# Nanobody mutations against a Conidiobolus coronatus inhibitor I9 domain-containing protein

The target is an inhibitor I9 domain-containing protein from Conidiobolus coronatus.

Target sequence: MESHGLYIITLKEKKDIQLLEDIKSKVLDSVKNLGGNIVENDHNITAAEAEINNVLFVNLPHDDYDKLLDNPHVETVAPLVVV

Starting nanobody, numbered sequentially along the chain: EVQLLESGGGLVQAGDSLRLSCAASGRTFSINEVGWFRQAPGKEREFVAAIFWSLGIAYYADSVKGRFTISRDNAKNTVYLQMNSLKPEDTAIYYCAANSAPGLVFYIEAEGYDYWGQGTQVTVSS

In silico complex, binder last:
């Protein structure tokens, strides 16, 4: 039984690169408050297109991941699963 | 209803690069995931890489990460596999495959894919 899993977060802002960096920082704070962390070094999973700037890969607890939707910058939170 | 056609295979030397293409036709709006598999003589078909059709997020097998890059061109309904630093053990028939399964789930088993191309041969000599 794993308490945490890999999640993909999409952000409502999609185009403004400078604003996206500020938003990512705020969303990461929310992730940390839920007991999660950013996933930066998983070379098996990557953004395949350079223009995708509105996505974060995070580790989140399964019990509380949907509370991330309380962050107004977050569009979706979904498990990213390999089977 | 979905047809897949691989191209770009050939004979190359170790250390060379090669780019494979997978052109999709038919009901392409229903595709969720496109993957590449390969099969060497006497071996089982093996997962290589996959990409979500609508979201450019990719997953790679350990044996190819750092060397291979999967990408897509939505305007051409085409997925590419850029293969760099090729090794003799990369020699295989390469197949592209697609599924319409919902969600953000990478399938690494052939049984997760509904549509298959006929394959393109890649041969890497030492």
């Amino acid at each position: 039984m794993e308490s945490h899993g890999l999640y993909i977060i999409t952000l409502k802002e999609k185009k403004d690169i400078q604003l996206l960096e500020d938003i990512k920082s705020k969303v990461l704070d929310s992730v940390k408050n839920l007991g999660g962390n950013i996933v930066e070094n998983d070379h098996n999973i990557t953004a395949a297109e350079a223009e995708i700037n509105n996505v974060l890969f995070v580790n989140l607890p399964h019990d509380d991941y949907d509370k991330l939707l309380d962050n107004p910058h977050v569009e979706t939170v979904a498990p990213l699963v390999v089977v | 209803e979905v047809q897949l056609l691989e191209s770009g295979g050939g004979l190359v030397q170790a250390g060379d690069s090669l780019r494979l293409s997978c052109a999709a036709s038919g009901r392409t709006f229903s595709i969720n995931e496109v993957g590449w598999f390969r099969q060497a003589p006497g071996k089982e078909r093996e997962f290589v890489a996959a990409i979500f059709w609508s979201l450019g997020i990719a997953y790679y097998a350990d044996s190819v990460k750092g060397r291979f890059t999967i990408s897509r061109d939505n305007a051409k309904n085409t997925v590419y596999l850029q293969m760099n630093s090729l090794k003799p053990e990369d020699t295989a028939i390469y197949y592209c495959a697609a599924n319409s399964a919902p969600g953000l789930v990478f399938y690494i088993e052939a049984e997760g894919y509904d549509y298959w191309g006929q394959g393109t041969q890649v041969t890497v000599s030492s």

All structures and all effects on binding described here come from computation, not from experiment.

## CDR2 near target Ala48

Trial 1 mutates binder glycine 56 to asparagine, and the modelled interaction gets weaker. Gly56 makes a backbone hydrogen bond with target Ala48, whereas the asparagine loses that bond and only grazes Ala48 and its neighbours. This part of CDR2 may need a backbone shape that asparagine holds less well. The starting design remains the parent, the best design so far and the one each trial builds on and is compared with.

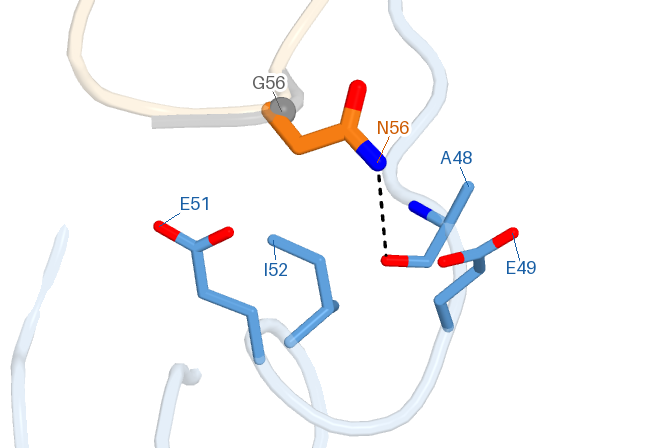
Binder glycine 56 to asparagine near target Ala48, Glu49, Glu51 and Ile52, with the old side chain in gray, the new one in orange and the target's residues in blue. Each close-up shows one of several predicted models, with close polar atoms joined by dashes; the text goes by what most predictions agree on, which may be fewer bonds.

Changing binder isoleucine 51 to leucine in trial 2 gives a poorer predicted binder. Either side chain makes only marginal contact with target Ala48, and binder Ile57 gains a contact with target Val55. The contacts do not explain the loss, and Ile51 stays.

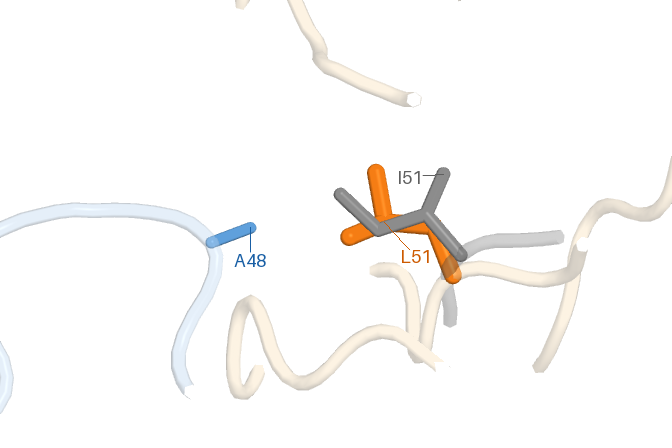
Binder isoleucine 51 to leucine, shown with target Ala48.

## CDR3 along the end of the target chain

In trial 3, binder phenylalanine 106 to histidine yields a poorer predicted binder. Phe106 lies against target Leu80 and Val82 while its backbone hydrogen bonds with Val81 and Val83. The histidine variant has no reliable predicted pose, so its contacts are unknown and any explanation is tentative. A smaller, more polar ring may be a poor match for these hydrophobic neighbours.

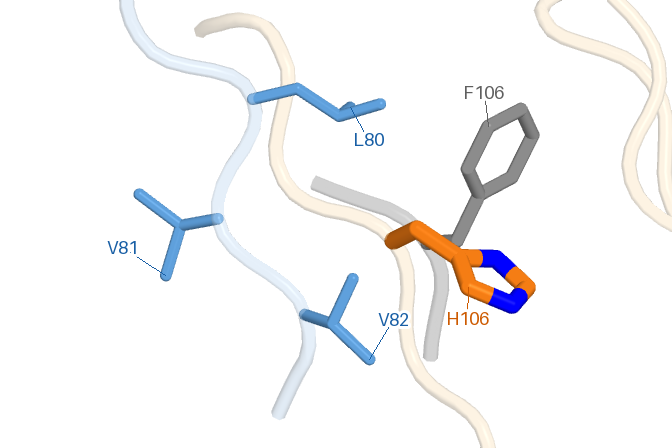
Binder phenylalanine 106 to histidine, shown with target Leu80, Val81 and Val82.

With binder isoleucine 108 to threonine, trial 4, the modelled interaction gets stronger. Ile108 rests against target Val82 and pairs its backbone with Val83, the last residue of the target sequence. Threonine gives up the Val82 contact, keeps the backbone bond and adds a hydrogen bond from its hydroxyl to the backbone of Val83. That polar bond appears to be worth more here than the hydrophobic contact it replaces. The Thr108 design becomes the parent.

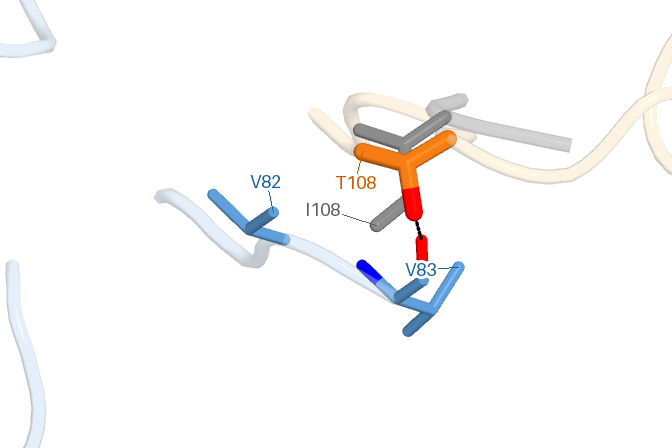
Binder isoleucine 108 to threonine, shown with target Val82 and Val83.

## CDR2 across target Thr46 to Ala48

Trial 5 takes binder alanine 58 to lysine, and the result is a much poorer predicted binder. Lysine retains the backbone hydrogen bond that alanine makes with target Thr46, and its side chain now reaches that residue too. However, binder Ile57 loses contact with target Ala47, and binder Tyr60 with Thr46. A long, charged side chain probably fits badly over this short run of small, uncharged residues.

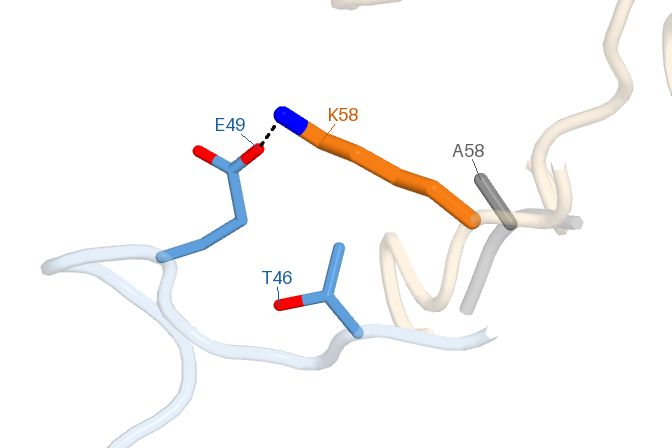
Binder alanine 58 to lysine, shown with target Thr46 and Glu49.

The modelled interaction weakens when trial 6 changes binder alanine 58 to tyrosine. The backbone bond to target Thr46 survives, and the ring spreads over Thr46, Ala47 and Ala48, while binder Tyr60 no longer touches Thr46. Covering more of the target is not enough in itself, perhaps because the ring is too bulky for the space. The parent keeps Ala58.

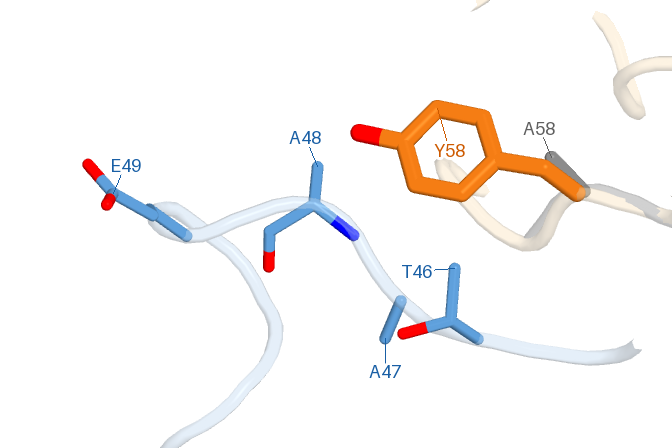
Binder alanine 58 to tyrosine, shown with target Thr46, Ala47, Ala48 and Glu49.

Binder isoleucine 57 to tyrosine, in trial 7, makes a poorer predicted binder. Ile57 sits in a hydrophobic patch formed by target Ile8, Ala47 and Phe57. Tyrosine keeps Ile8 and Phe57 but trades Ala47 for Val55.

Other contacts shift as well. Binder Leu104 leaves target Ile8, binder Phe106 reaches target Ile45, and binder Lys65 gains a hydrogen bond to the backbone of target Asp42. The salt bridge from binder Arg72 moves from target Glu51 to Glu49. Such widespread changes suggest that the larger ring alters how the whole nanobody sits.

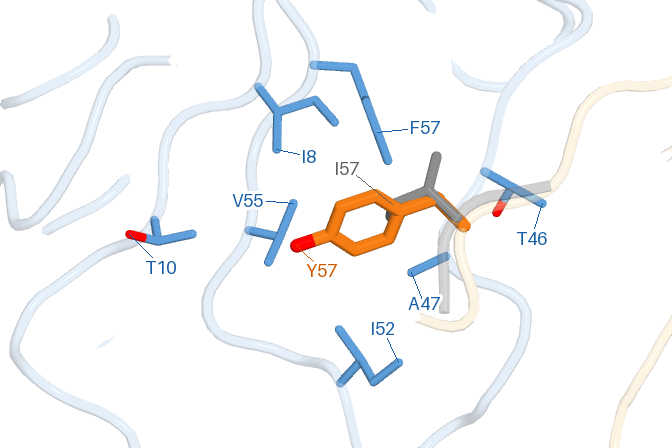
Binder isoleucine 57 to tyrosine, shown with target Ile8, Thr10, Thr46, Ala47, Ile52, Val55 and Phe57.

Trial 8 mutates binder glycine 56 to proline and weakens the modelled interaction. In this parent, the Gly56 backbone hydrogen bonds with both target Ala48 and Glu51. Proline keeps the Ala48 bond and touches Glu49 and Ile52, but the Glu51 bond is gone, consistent with proline having no backbone NH to donate. Together with the asparagine result, this suggests that the position benefits from glycine's small size and backbone freedom.

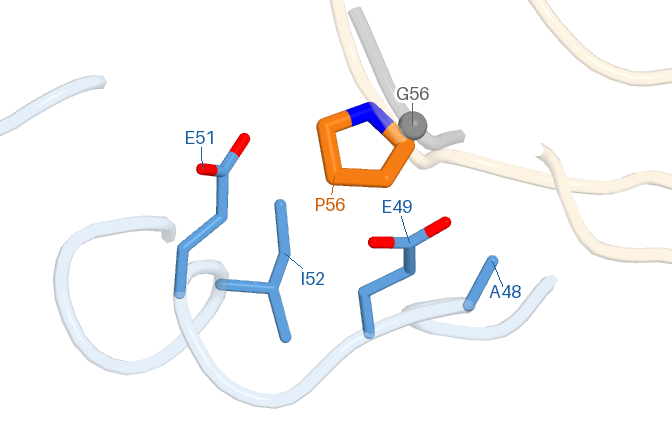
Binder glycine 56 to proline, shown with target Ala48, Glu49, Glu51 and Ile52.

## CDR3 side chains over target Leu80 to Val83

For binder tyrosine 107 to leucine, trial 9, the modelled interaction is far weaker. The tyrosine lies against target Val83, which leucine hardly reaches. Elsewhere, binder Arg72 loses its salt bridge with target Glu51, and binder Ile51 closes on target Ala48. Hydrophobicity alone does not seem sufficient at 107, where a flat ring may cover the valine better than a branched side chain does.

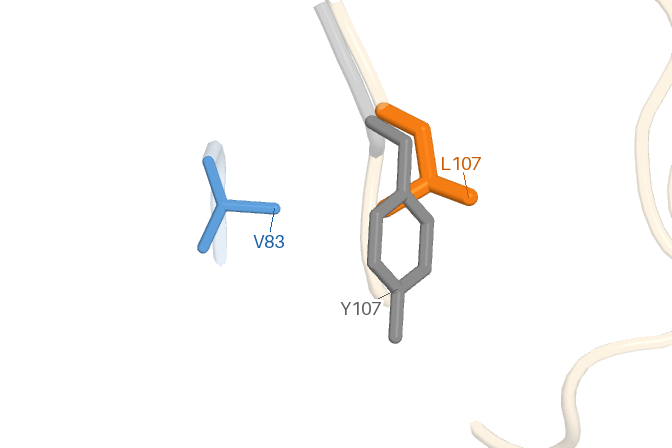
Binder tyrosine 107 to leucine, shown with target Val83.

Trial 10, binder phenylalanine 106 to leucine, produces a much poorer predicted binder. The backbone bonds to target Val81 and Val83 remain, but the side chain no longer meets Leu80 or Val82. Binder Val105 also loses target Val81, and binder Ile57 loses target Ala47. Leucine is probably too small to fill the space the phenyl ring occupies, and the backbone pairing does not make up for it. The parent is still the Thr108 design.

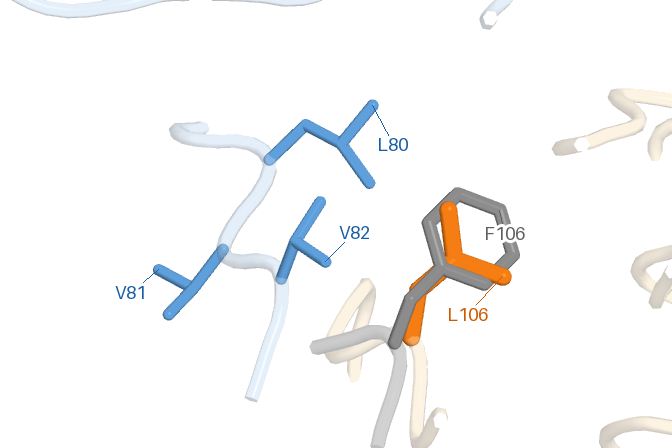
Binder phenylalanine 106 to leucine, shown with target Leu80, Val81 and Val82.

## CDR2 between target Ile8 and Glu51

The modelled interaction gets much weaker in trial 11, binder leucine 55 to serine. Leu55 only brushes target Ile8 and Glu51, and serine is similarly distant from Ala50, Glu51 and Ile52. The larger changes are nearby: binder Gly56 loses its backbone bond with target Ala48, and binder Ile57 loses target Ala47.

In the framework, binder Lys65 exchanges its contact with target His43 for a hydrogen bond to the Asp42 backbone, and binder Thr69 meets target Glu49. Despite its few direct contacts, leucine may help hold CDR2 in position.

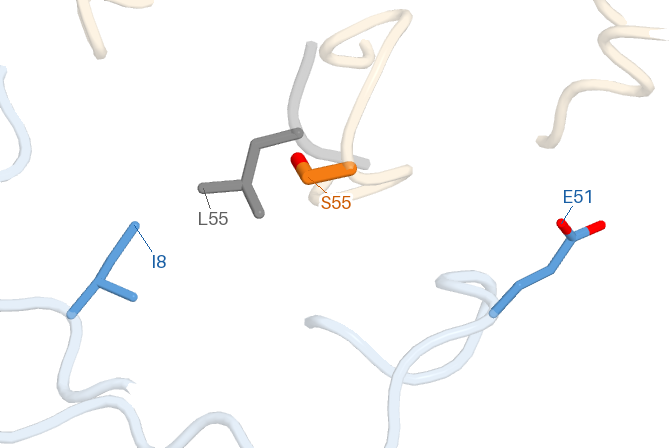
Binder leucine 55 to serine, shown with target Ile8 and Glu51.

Trial 12 changes binder leucine 55 to phenylalanine, which makes a poorer predicted binder. The ring makes firm contact with target Ile8 and Thr10, but binder Leu104 loses Ile8 and binder Tyr60 loses target Thr46. Phenylalanine may be taking space from its neighbours. The loss is smaller than with serine, which fits a preference for a medium-sized hydrophobic residue, and Leu55 stays.

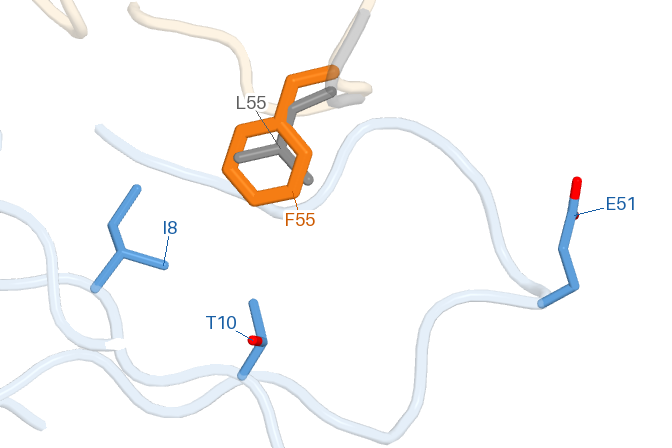
Binder leucine 55 to phenylalanine, shown with target Ile8, Thr10 and Glu51.

## The paired backbones of CDR3 and CDR2

Binder phenylalanine 106 to tyrosine gives a far poorer predicted binder in trial 13. No trustworthy pose emerges, so it is unclear what becomes of the contacts that Phe106 makes along target Leu80 to Val83. Tyrosine adds only a hydroxyl, which may find neither room nor a partner in this hydrophobic site. Read alongside histidine and leucine, the result tentatively points to a need for both the size and the nonpolar character of phenylalanine.

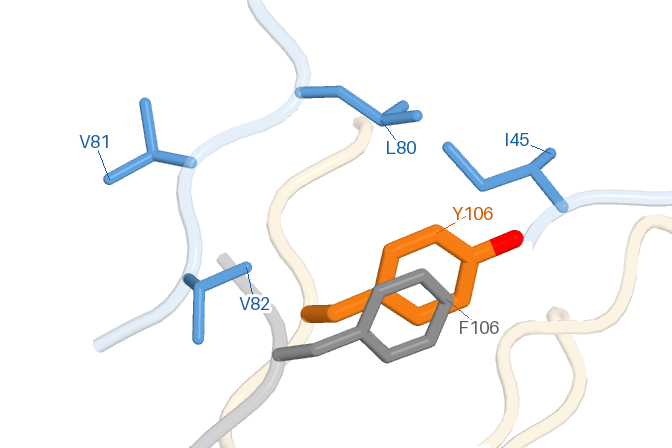
Binder phenylalanine 106 to tyrosine, shown with target Ile45, Leu80, Val81 and Val82.

In trial 14, binder tyrosine 107 becomes arginine, and the modelled interaction is weaker. Arginine lies against target Val83 just as tyrosine does, so the contacts alone do not account for the drop. Keeping that contact may be why it fares better than leucine, while its flexibility or charge may be why it trails tyrosine.

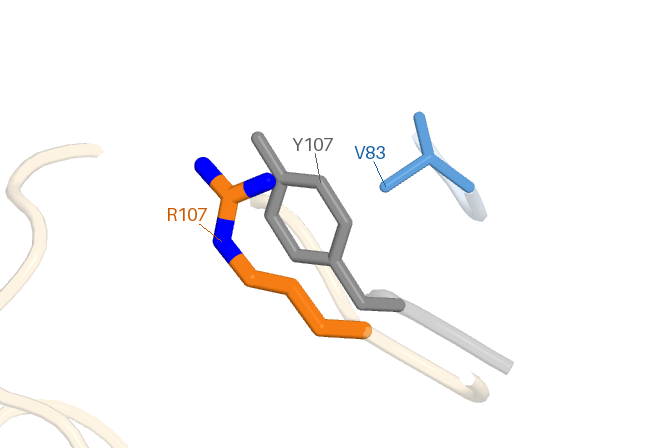
Binder tyrosine 107 to arginine, shown with target Val83.

Trial 15 mutates binder alanine 58 to isoleucine, giving a better predicted binder. Isoleucine preserves the backbone bond to target Thr46 and adds side-chain contacts with Thr46, Ala47 and Ala48. Tyrosine reaches the same three residues and does worse than alanine, so shape probably matters more than reach. Isoleucine is compact and uncharged, and its beta branch suits an extended backbone, a combination that neither tyrosine nor lysine offers. The design with Ile58 and Thr108 becomes the parent.

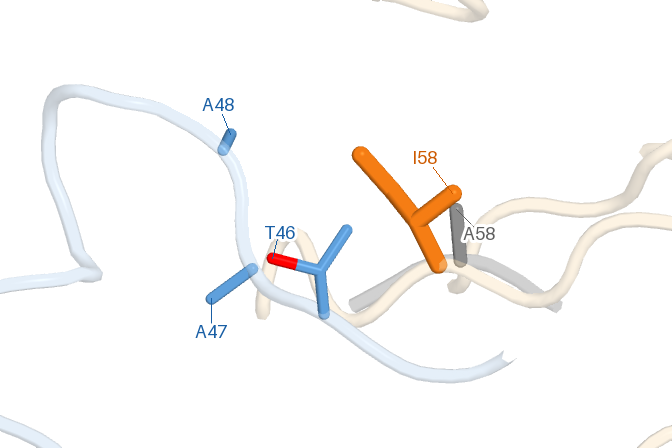
Binder alanine 58 to isoleucine, shown with target Thr46, Ala47 and Ala48.

With binder threonine 108 to tyrosine in trial 16, the modelled interaction gets far weaker. Threonine bonds to the backbone of target Val83 through both its own backbone and its hydroxyl. Tyrosine loses both bonds and only skims Val83, and binder Ile57 loses target Ala47. Although tyrosine also carries a hydroxyl, it is probably too far from the backbone, on too large a side chain, to do the same job.

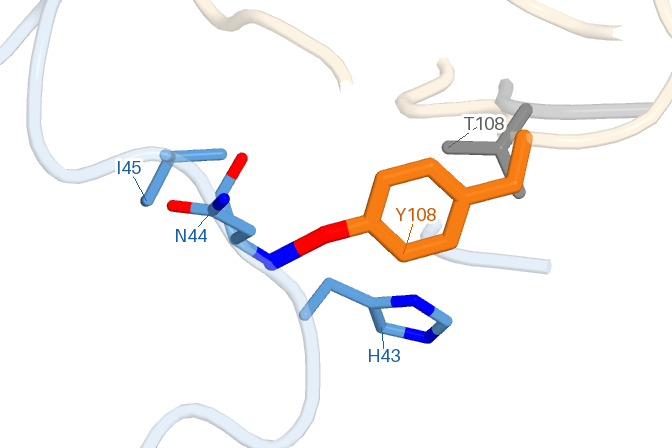
Binder threonine 108 to tyrosine, with the old binder laid onto the new pose, shown with target His43, Asn44 and Ile45.

Trial 17, binder tyrosine 107 to histidine, leaves the modelled interaction essentially unchanged. Histidine rests against target Val83 as tyrosine does. Since both outperform arginine and leucine, a flat aromatic ring seems to be what counts here, and it can be a fairly polar one. With no clear gain, the parent keeps Tyr107.

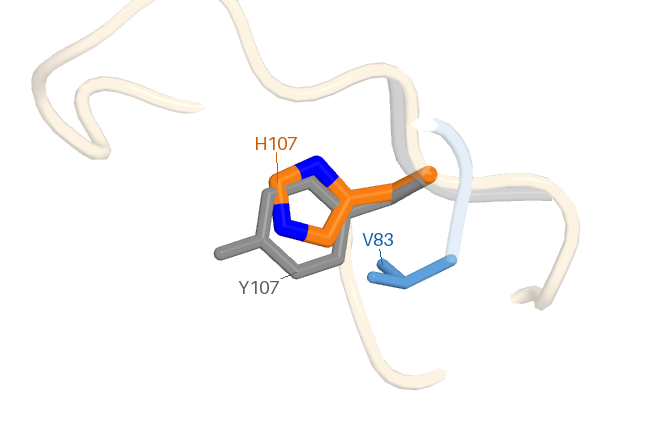
Binder tyrosine 107 to histidine, shown with target Val83.

Changing binder leucine 104 to isoleucine in trial 18 results in a poorer predicted binder. Both residues touch target Leu80 and share a backbone hydrogen bond with Val81. The differences lie in CDR2, where binder Phe52 loses target Leu80 and binder Ile57 loses target Ala47. Moving the branch closer to the backbone may disturb how the two loops fit around the target, and Leu104 stays.

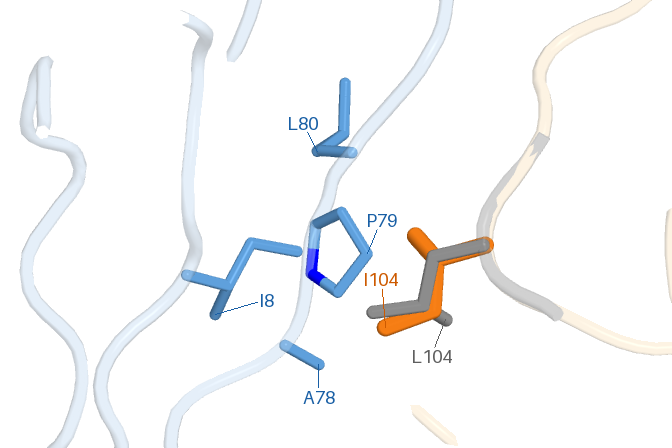
Binder leucine 104 to isoleucine, shown with target Ile8, Ala78, Pro79 and Leu80.

## The interface as a whole

The best design comes from trial 15 and carries two mutations, isoleucine 108 to threonine and alanine 58 to isoleucine. It is a far better predicted binder than the starting nanobody, and its interface is modelled with confidence.

Final sequence: EVQLLESGGGLVQAGDSLRLSCAASGRTFSINEVGWFRQAPGKEREFVAAIFWSLGIIYYADSVKGRFTISRDNAKNTVYLQMNSLKPEDTAIYYCAANSAPGLVFYTEAEGYDYWGQGTQVTVSS

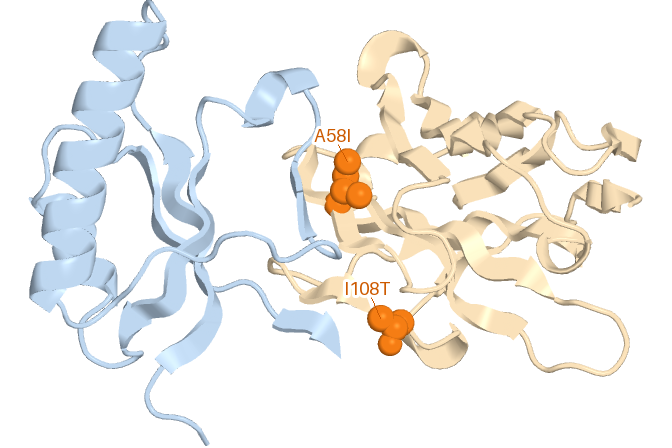
The final complex, with the target in pale blue, the binder in pale orange and the side chains that differ from the start as orange spheres.

The predictions favor a binder that pairs its backbone with two stretches of the target. Binder residues 56, 58 and 60 hydrogen bond with target Ala48, Thr46 and Asn44, while binder residues 104, 106 and 108 do so with target Val81 and Val83. Binder Phe52, Tyr59 and Val105 add contacts along these stretches. In the framework, binder Asp62 and Lys65 bond to target Asn44, and binder Arg72 forms a salt bridge with target Glu51. These six supporting residues are not mutated in any trial, so their importance is untested.

In CDR2, the predictions favor glycine at 56 and medium-sized aliphatic side chains around it: leucine at 55, isoleucine at 57 against target Ile8, Ala47 and Phe57, and isoleucine at 58 over target Thr46 to Ala48. In CDR3, they favor leucine at 104 and phenylalanine at 106 against target Leu80, with the phenylalanine also covering Val82. Target Val83 is best served by tyrosine or histidine at binder position 107 and by the short hydroxyl side chain of threonine at 108.

The changes the predictions advise against are aromatic rings at binder positions 55, 57, 58 and 108, serine at 55, lysine at 58, non-aromatic residues at 107, and any of the tested replacements for Gly56 or Phe106. Even exchanging leucine and isoleucine at 51 or 104 weakens the modelled interaction. Extra contacts are worth adding only when the side chain fits and leaves its neighbours' hold on the target largely intact.